Nanobody substitutions against a DUF2958 domain-containing protein

The target is a DUF2958 domain-containing protein from Hyphomicrobiales.

Target sequence: MKIFTKEILDQLAANGAATRAAQNAGQREPDHVPVVKVFNPYGDATWLLTESDPAEPDRLYGLCDLGMGEPELGYVARSEMESVRVNIGGHGLPLERDLYWSTEEPLSVHTERARQARRIMS

Starting nanobody binder, numbered sequentially along the chain: DVQLVESGGGLVQPGGSLRLSCAASGFTFSIKIMGWFRQAPGKEREFIGAIILKKGEEFYAVSEWGRFTISRDNSKNTLYLQMNSLRPEDTAVYYCAASSRPAAFFSTIWDYWGQGTLVTVSS

Computed backbone of the complex, before any changes:
């Protein structure tokens, strides 16, 4: 199963371009709606990602939660997310995209909710 | 602060095995993740695998799956890397790393690094 479809990558890139355009114009950056939820199905790690960097497309941005009570905005490498394997009983299993997940709430809402709950609540 | 000290490197023949150790000391209660990286001459530092300390979740680079295993001894604050079926292309300096920041997990920037231990795989 693909974590990042072409449609997801295109939306992440579009969001990143909009953010860069706002930065270049000295304007307030958009508060993007997360495009994709990635998670470890055998643990607590979850990521809600909103944009990729136009200058460095492997660099994604979003809300990161390793299940340690400290959800945090940050950057992750797409290539690393796609290439890791989780050890489950001696079987190397990939991270997954939540296929049935969607949201209309911007990242800032998810972030504040997660900080209050000390985990992503999505 | 936090210090990481690797040991166990050396010369090994192709097909052999080595176990590397990383002893963590200092202000270690804040550490959330630990992992292993390596850097061969003339190449970028590359990720091998990591463990999230709270629940022991283990993540590995797909290229190393099946040959390398991370484990730890909670009572000794020690992380291990068991390397089996070694090949000449595994020759590199192996680094232990740690971070107190959960968001660092898939980044190239971790808070603490060891000095490295050299592994040479040669006939």
């Amino acid at each position: 199963m693909k974590i990042f479809t072409k449609e997801i990558l295109d939306q992440l890139a579009a969001n990143g371009a909009a953010t860069r355009a706002a930065q270049n114009a000295g304007q307030r950056e958009p508060d993007h709606v997360p495009v994709v939820k990635v998670f470890n199905p055998y643990g607590d790690a979850t990521w809600l990602l909103t944009e990729s960097d136009p200058a460095e497309p492997d660099r994604l941005y979003g809300l990161c939660d390793l299940g340690m009570g400290e959800p945090e905005l940050g950057y992750v490498a797409r290539s690393e997310m796609e290439s890791v394997r989780v050890n489950i009983g001696g079987h190397g299993l990939p991270l997954e995209r939540d296929l049935y997940w969607s949201t209309e709430e911007p990242l800032s809402v998810h972030t504040e909710r997660a900080r209050q709950a000390r985990r992503i609540m999505s | 602060d936090v210090q990481l000290v690797e040991s166990g490197g050396g010369l090994v023949q192709p097909g052999g095995s080595l176990r590397l150790s990383c002893a963590a000391s200092g202000f270690t209660f804040s550490i959330k993740i630990m992992g292993w990286f390596r850097q061969a001459p003339g190449k970028e530092r590359e990720f091998i695998g990591a463990i999230i300390l709270k629940k022991g979740e283990e993540f590995y680079a797909v290229s190393e799956w099946g040959r390398f295993t991370i484990s730890r001894d909670n009572s000794k604050n020690t992380l291990y890397l068991q390397m089996n079926s070694l090949r000449p292309e595994d020759t590199a300096v192996y680094y232990c790393a740690a971070s107190s920041r959960p968001a660092a997990f898939f980044s190239t920037i971790w808070d603490y690094w060891g000095q490295g231990t050299l592994v040479t795989v040669s006939s």

All structures and binding effects here come from computation, not measurement.

1. The starting binder is the first template. Its CDR2 residue E57 hydrogen-bonds to target N40 and the backbone of target D44. With E57→F, would it hold the target more firmly? Prediction: No, less firmly. The variant has no reliable modelled pose. A bulky ring that cannot make those hydrogen bonds probably suits this polar loop poorly.

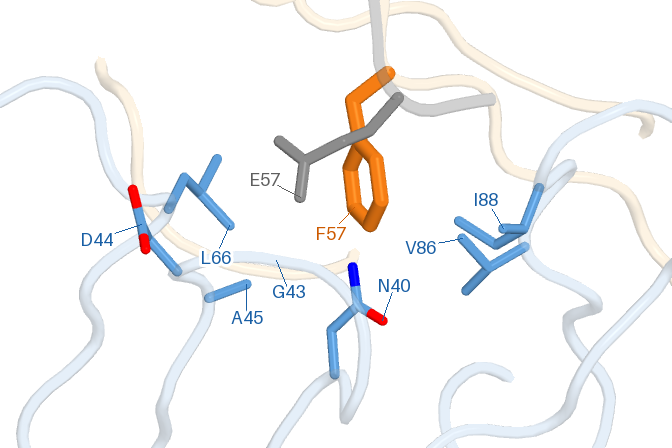
E57→F near target N40, D44 and V86, with the old side chain gray, the new one orange and target residues blue. Each close-up shows one of several predicted models, with close polar atoms joined by dashes; the text follows the consensus of the predictions, so the two can differ.

2. Binder P102, in CDR3, rests against target L66. Would the P102→S variant bind more weakly than the template, or more strongly? Prediction: More strongly, most likely, and it becomes the template. S102 lies against target E70 and hydrogen-bonds to its backbone, while binder F105 gains contact with target W47. Unlike proline, serine can donate hydrogen bonds, and its freer backbone may let the loop resettle.

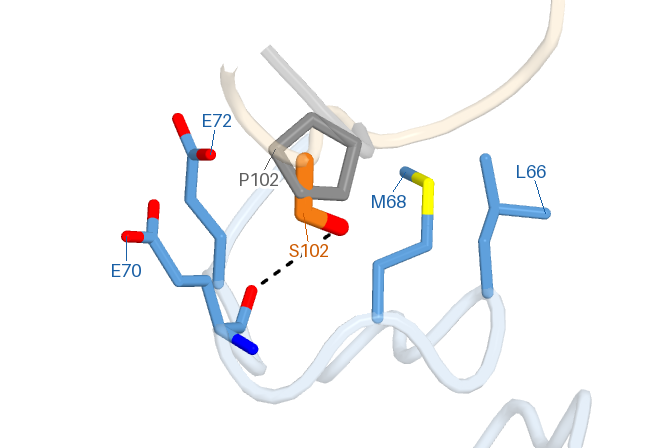
P102→S beside target L66, M68, E70 and E72.

3. Binder I52, in CDR2, sits against target M68. Is the I52→W variant worse at binding than the template? Prediction: Yes, worse. W52 reaches both L66 and M68 of the target, and the backbone of binder A103 gains a hydrogen bond to target E72. These added contacts do not explain the decline.

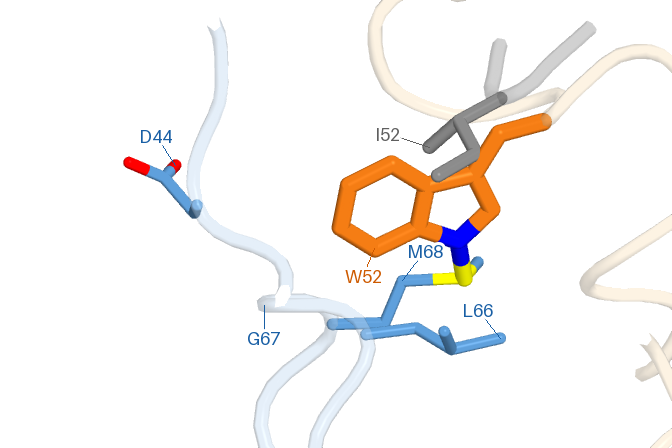
I52→W beside target D44, L66, G67 and M68.

4. In the binder's CDR3, R101 grazes target M68, S102 bonds to the backbone of target E70, and F105 fills a largely hydrophobic target pocket formed by W47, V76, E80, M81, V84 and L95. Would R101→I, S102→H and F105→P together give a firmer hold? Prediction: No, a looser one. I101 brushes target E72, and H102 keeps the E70 bond while adding contacts, but P105 meets only target L66. Leaving the pocket is a plausible cost, though the substitutions are not separated.

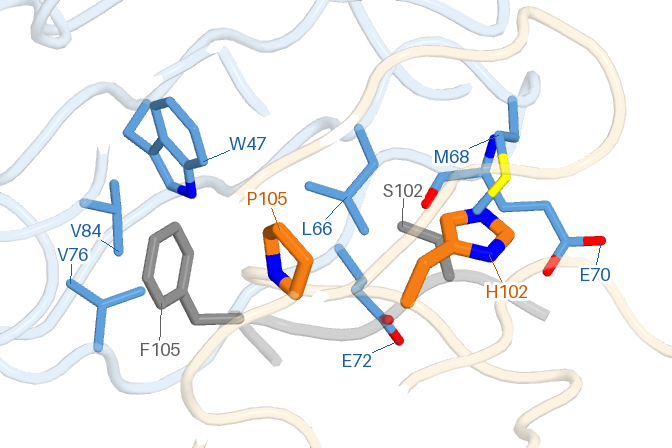
S102→H and F105→P among target W47, L66, M68, E70 and E72.

5. Binder F105 occupies that pocket in the template. Would F105→V alone make binding weaker or stronger? Prediction: Weaker, most likely. V105 contacts only target L66. The short, branched valine probably cannot reach as far or bury as much hydrophobic surface as a longer side chain.

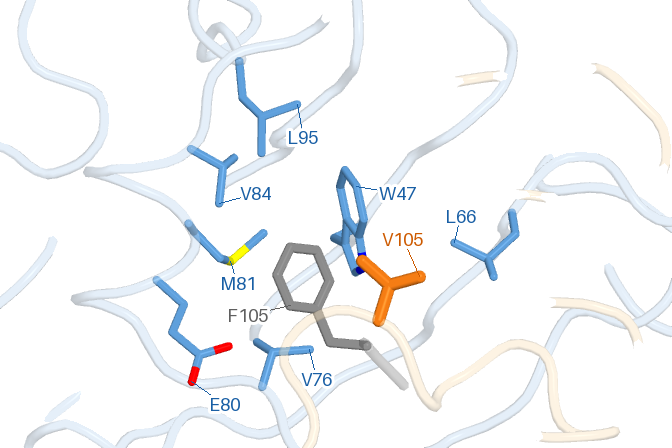
F105→V with target W47, L66, V76, M81, V84 and L95.

6. Binder E58, in CDR2, lies against target N87, making one backbone-to-backbone hydrogen bond and a second hydrogen bond with it. Is the E58→H variant a poorer binder than the template? Prediction: Yes, far poorer. No dependable pose emerges. Histidine's ring may be unable to reproduce glutamate's bonding geometry at this target strand.

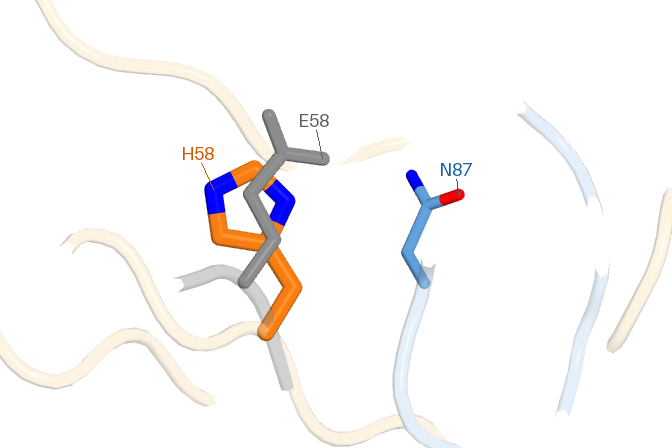
E58→H beside target N87.

7. Binder R101 skims target M68, binder S102 bonds to target E70, and binder F105 sits in the pocket. With R101→T, S102→G and F105→Y, would the binder hold on more firmly? Prediction: No, far less firmly. Its placement on the target becomes uncertain. Glycine may loosen the loop, and tyrosine's hydroxyl may be costly to bury, but no single substitution can be blamed.

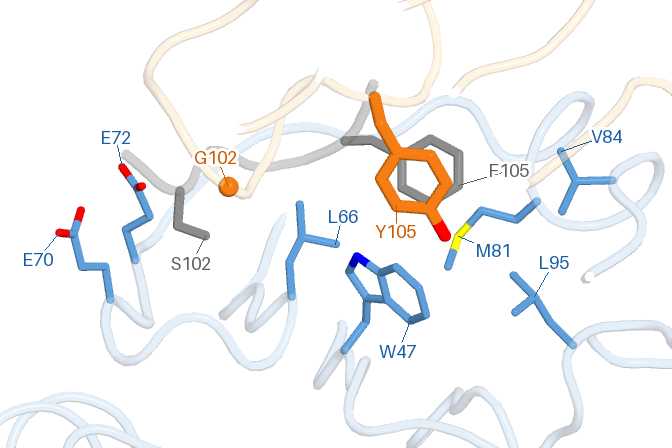
F105→Y and S102→G near target W47, L66, E70 and M81.

8. Binder E57 now contacts target G43 and bonds to the backbone of target D44, close to that residue's negative charge. Would the E57→D variant bind more weakly or more strongly? Prediction: Probably neither; they are roughly equal, and the template stays. D57 only brushes target N40 and G43. Losing the hydrogen bond may be offset by less repulsion from D44.

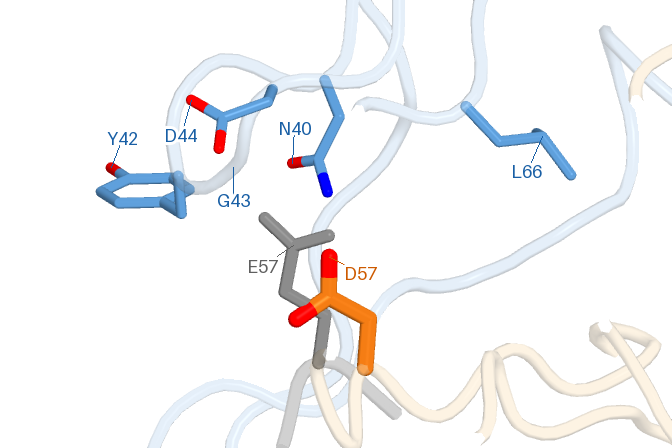
E57→D near target N40, Y42, G43 and D44.

9. Binder S102 bonds to target E70, while binder F106 leans on target V84 and binder S107 grazes target E80. Is the variant with S102→F, F106→T and S107→P worse at binding than the template? Prediction: Yes, much worse. There is no trustworthy pose from which to read contacts. Crowding at 102, a lost ring at 106 and a constrained backbone at 107 could each contribute.

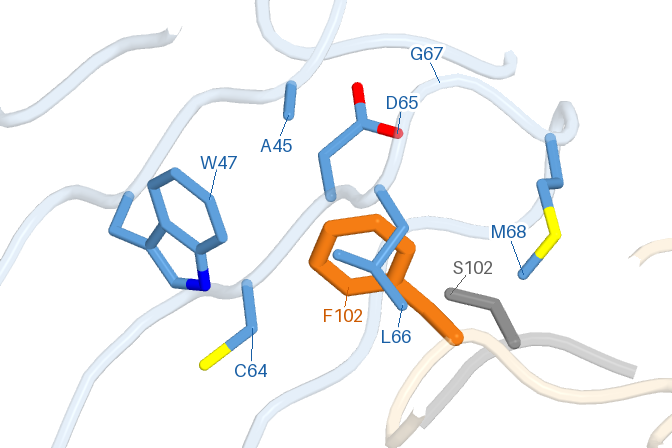
S102→F, with the variant laid onto the earlier design's pose, near target W47, C64, L66 and M68.

10. Binder E58 makes two hydrogen bonds with target N87. Would E58→N tighten the binder's hold? Prediction: No, it loosens it. N58 retains the backbone pairing but loses the other bond and the close packing. Asparagine is probably too short to stand in for glutamate, so polarity alone seems insufficient here.

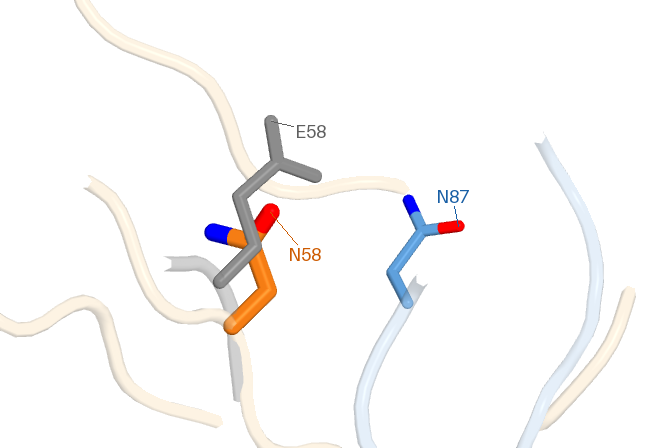
E58→N beside target N87.

11. Binder T108, in CDR3, has no lasting contact with the target. Would the T108→R variant bind more weakly than the template, or more strongly? Prediction: Far more strongly, most likely, and it becomes the template. R108 forms a salt bridge with target E80, suggesting that a long, positive side chain reaches a charge that threonine leaves unused. Binder framework residue F47 also meets E80, and binder S102 and A103 gain hydrogen bonds to target L66 and E72, respectively. Binder F106 takes over the pocket from F105, while the losses include the salt bridge from binder K32 to target E70.

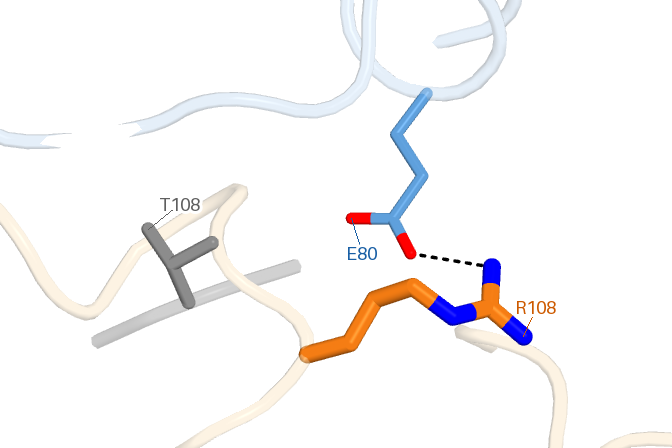
T108→R beside target E80, with the old binder laid onto the new pose.

12. Binder F106 now fills the pocket and pairs backbones with target A77. Binder S100 lightly touches target M68 and E70, and binder S107 skims target Y75. Do S100→D, F106→W and S107→G together make binding worse? Prediction: Yes, far worse. W106 keeps only target E80 and V84, D100 makes no steady contact, and G107 grazes E80. Binder I33 and F47 also lose contacts. Tryptophan may be too large for the pocket, although its effect is not isolated.

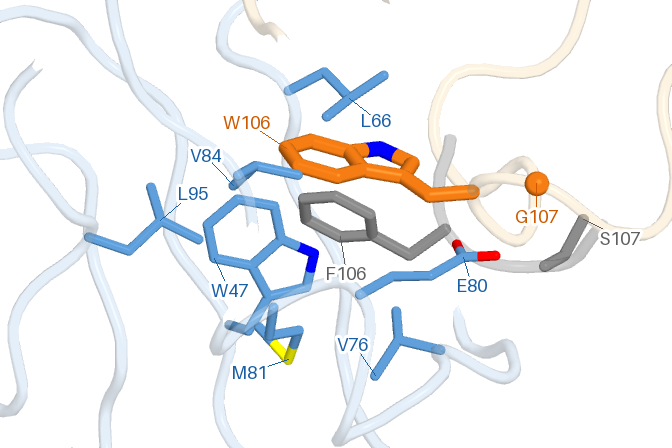
F106→W and S107→G among target W47, V76, E80, M81 and V84.

13. Binder E58 bonds to target N87, binder A103 bonds through its backbone to target E72, and binder S107 brushes target Y75. With E58→I, A103→G and S107→L, would the hold be firmer? Prediction: No, far less firm. The variant cannot be placed reliably. Losing E58 is a reasonable suspect given steps 6 and 10, but both CDR3 substitutions may also matter.

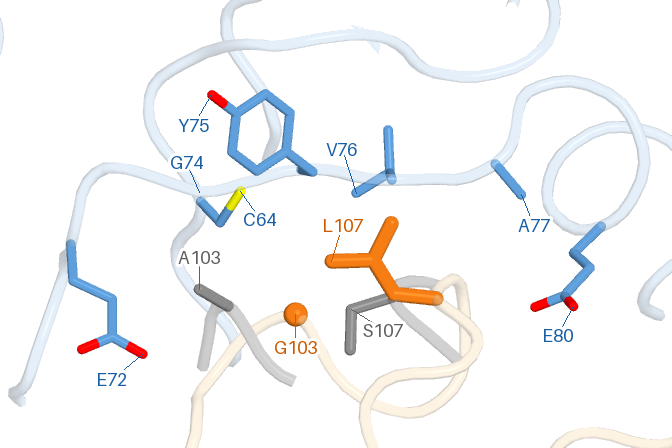
A103→G and S107→L near target C64, E72, Y75 and E80.

14. Binder A103 nestles against target E72 as well as bonding to it. Would the A103→R variant bind more weakly or more strongly? Prediction: More weakly, most likely. R103 keeps both interactions, and binder R101 gains a salt bridge to E72. However, binder S102 loses target C64, and binder F47 loses target E80. The larger side chain may nudge the loop out of its close fit.

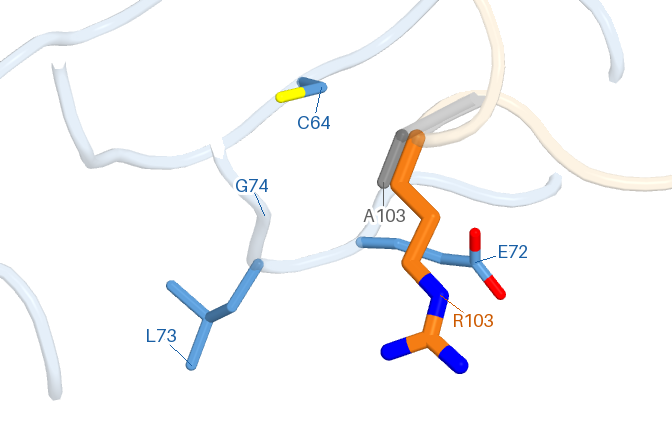
A103→R beside target C64, E72, L73 and G74.

15. The substitution A103→K puts a slimmer positive side chain at the same binder position beside target E72. Is this variant worse at binding than the template? Prediction: Yes, worse. K103 keeps the E72 contacts and reaches target G74, while binder K32 and R101 gain salt bridges to target E70 and E72. Binder S102 again loses target C64, suggesting that a compact fit matters more here than extra charge pairs.

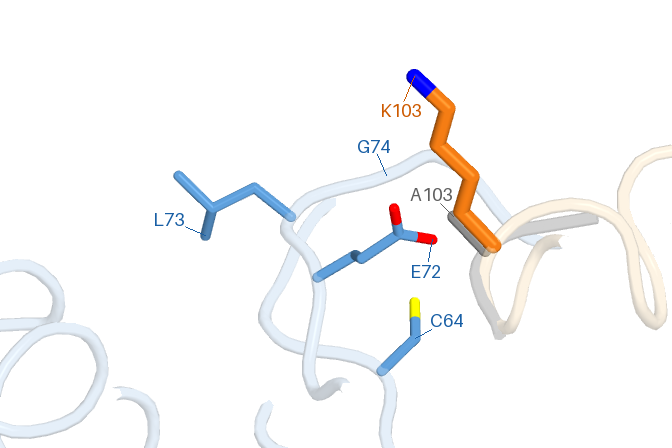
A103→K beside target C64, E72, L73 and G74.

16. Binder I52 contacts target L66 and M68, binder F106 fills the pocket, and binder R108 pairs with target E80. Would I52→V, F106→Y and R108→S give a firmer hold? Prediction: No, a far looser one. V52 retains only M68, and S108 has no stable contact. Y106 shifts to target R59, V76 and A77 and hydrogen-bonds to target E56, perhaps because its hydroxyl favors polar surroundings. The lost salt bridge and pocket contacts probably share the cost.

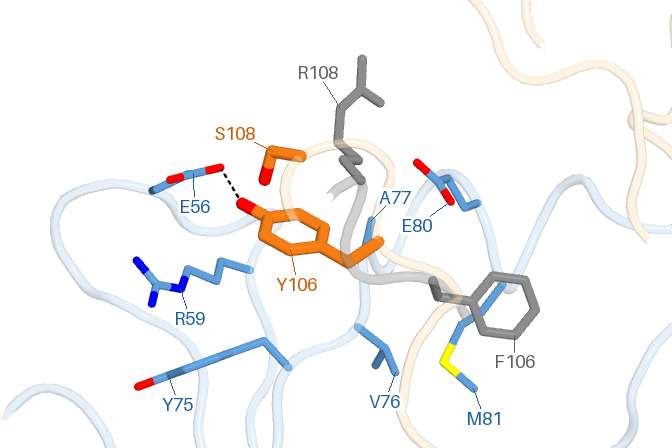
F106→Y and R108→S near target E56, R59, V76, A77 and E80.

17. Binder K54 grazes target G67, binder E57 bonds to the backbone of target D44, and binder F105 rests on target L66. Would K54→S, E57→T and F105→L make binding weaker or stronger? Prediction: Stronger, most likely, and all three enter the template. S54 brushes target M68, T57 skims target N40 and V86, and L105 keeps the L66 contact. Binder K55 gains a hydrogen bond to the backbone of G67, and binder K32 regains its salt bridge with target E70, though binder I33 and S102 lose some contacts. Removing a negative charge near D44 may help, and leucine may suffice outside the pocket, but the credit cannot be divided.

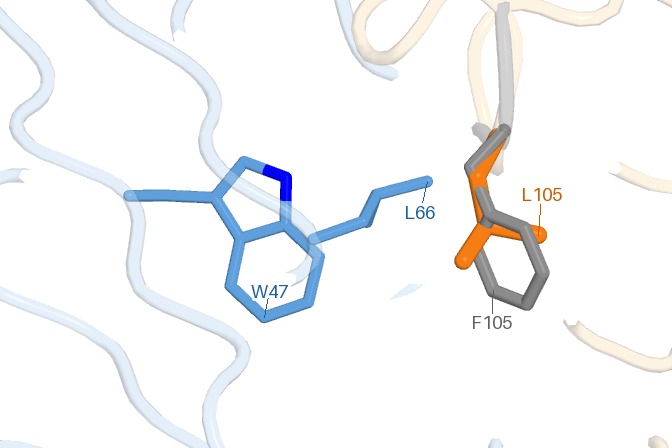
F105→L beside target W47 and L66.

18. Binder S100, in CDR3, only just reaches target E70. Is the S100→A variant worse at binding than the template? Prediction: No, they are comparable, and the template stays. A100 makes the same glancing contact, so the serine hydroxyl probably contributes little.

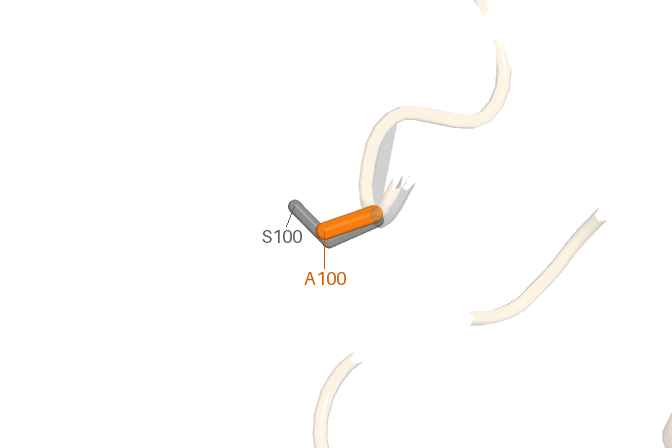
S100→A, with no target residue close enough to be drawn.

The best design overall comes from step 17 and carries K54→S, E57→T, P102→S, F105→L and T108→R. It is predicted to bind far better than the start, with a confidently modelled interface.

Final sequence: DVQLVESGGGLVQPGGSLRLSCAASGFTFSIKIMGWFRQAPGKEREFIGAIILSKGTEFYAVSEWGRFTISRDNSKNTLYLQMNSLRPEDTAVYYCAASSRSAALFSRIWDYWGQGTLVTVSS

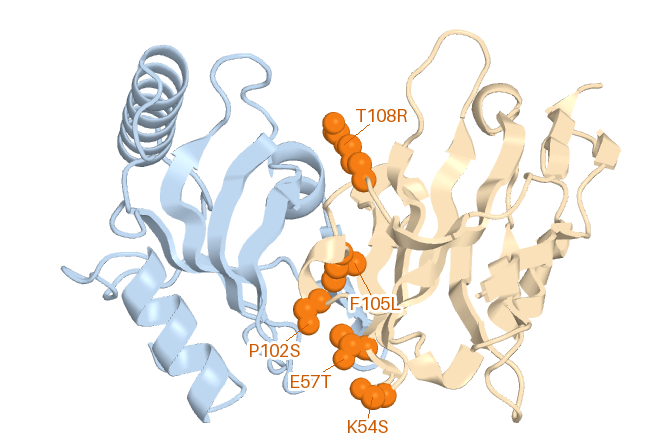
The whole final complex, with the target pale blue, the binder pale orange and side chains that differ from the start as orange spheres.

Against this target, the predictions favor a CDR3 that combines hydrophobic packing with a well-placed positive charge. Binder F106 fills the pocket around target W47, V76, M81 and V84, while binder R108 forms salt bridges with target D58 and E80. Serine at binder position 102 supplies hydrogen bonds to target E70 and E72, a small alanine at 103 fits against target C64 and E72, and a sizeable hydrophobic residue such as leucine at 105 covers target L66.

Around CDR2, the predictions favor glutamate at binder position 58 for target N87, a medium-sized hydrophobic residue at 52 for target L66 and M68, and a polar residue at 57. Binder K32 and K55 pair with target E70 and D44, and binder F59, Y60, V62 and W65 line the target stretch from S83 to G92, although no step varies these six.

The predictions disfavor bulky rings at binder positions 52 and 57, long positive side chains at 103, valine at 105 and every tested replacement of E58. Variants that replace F106 are all expected to bind far more weakly, though each also carries other substitutions.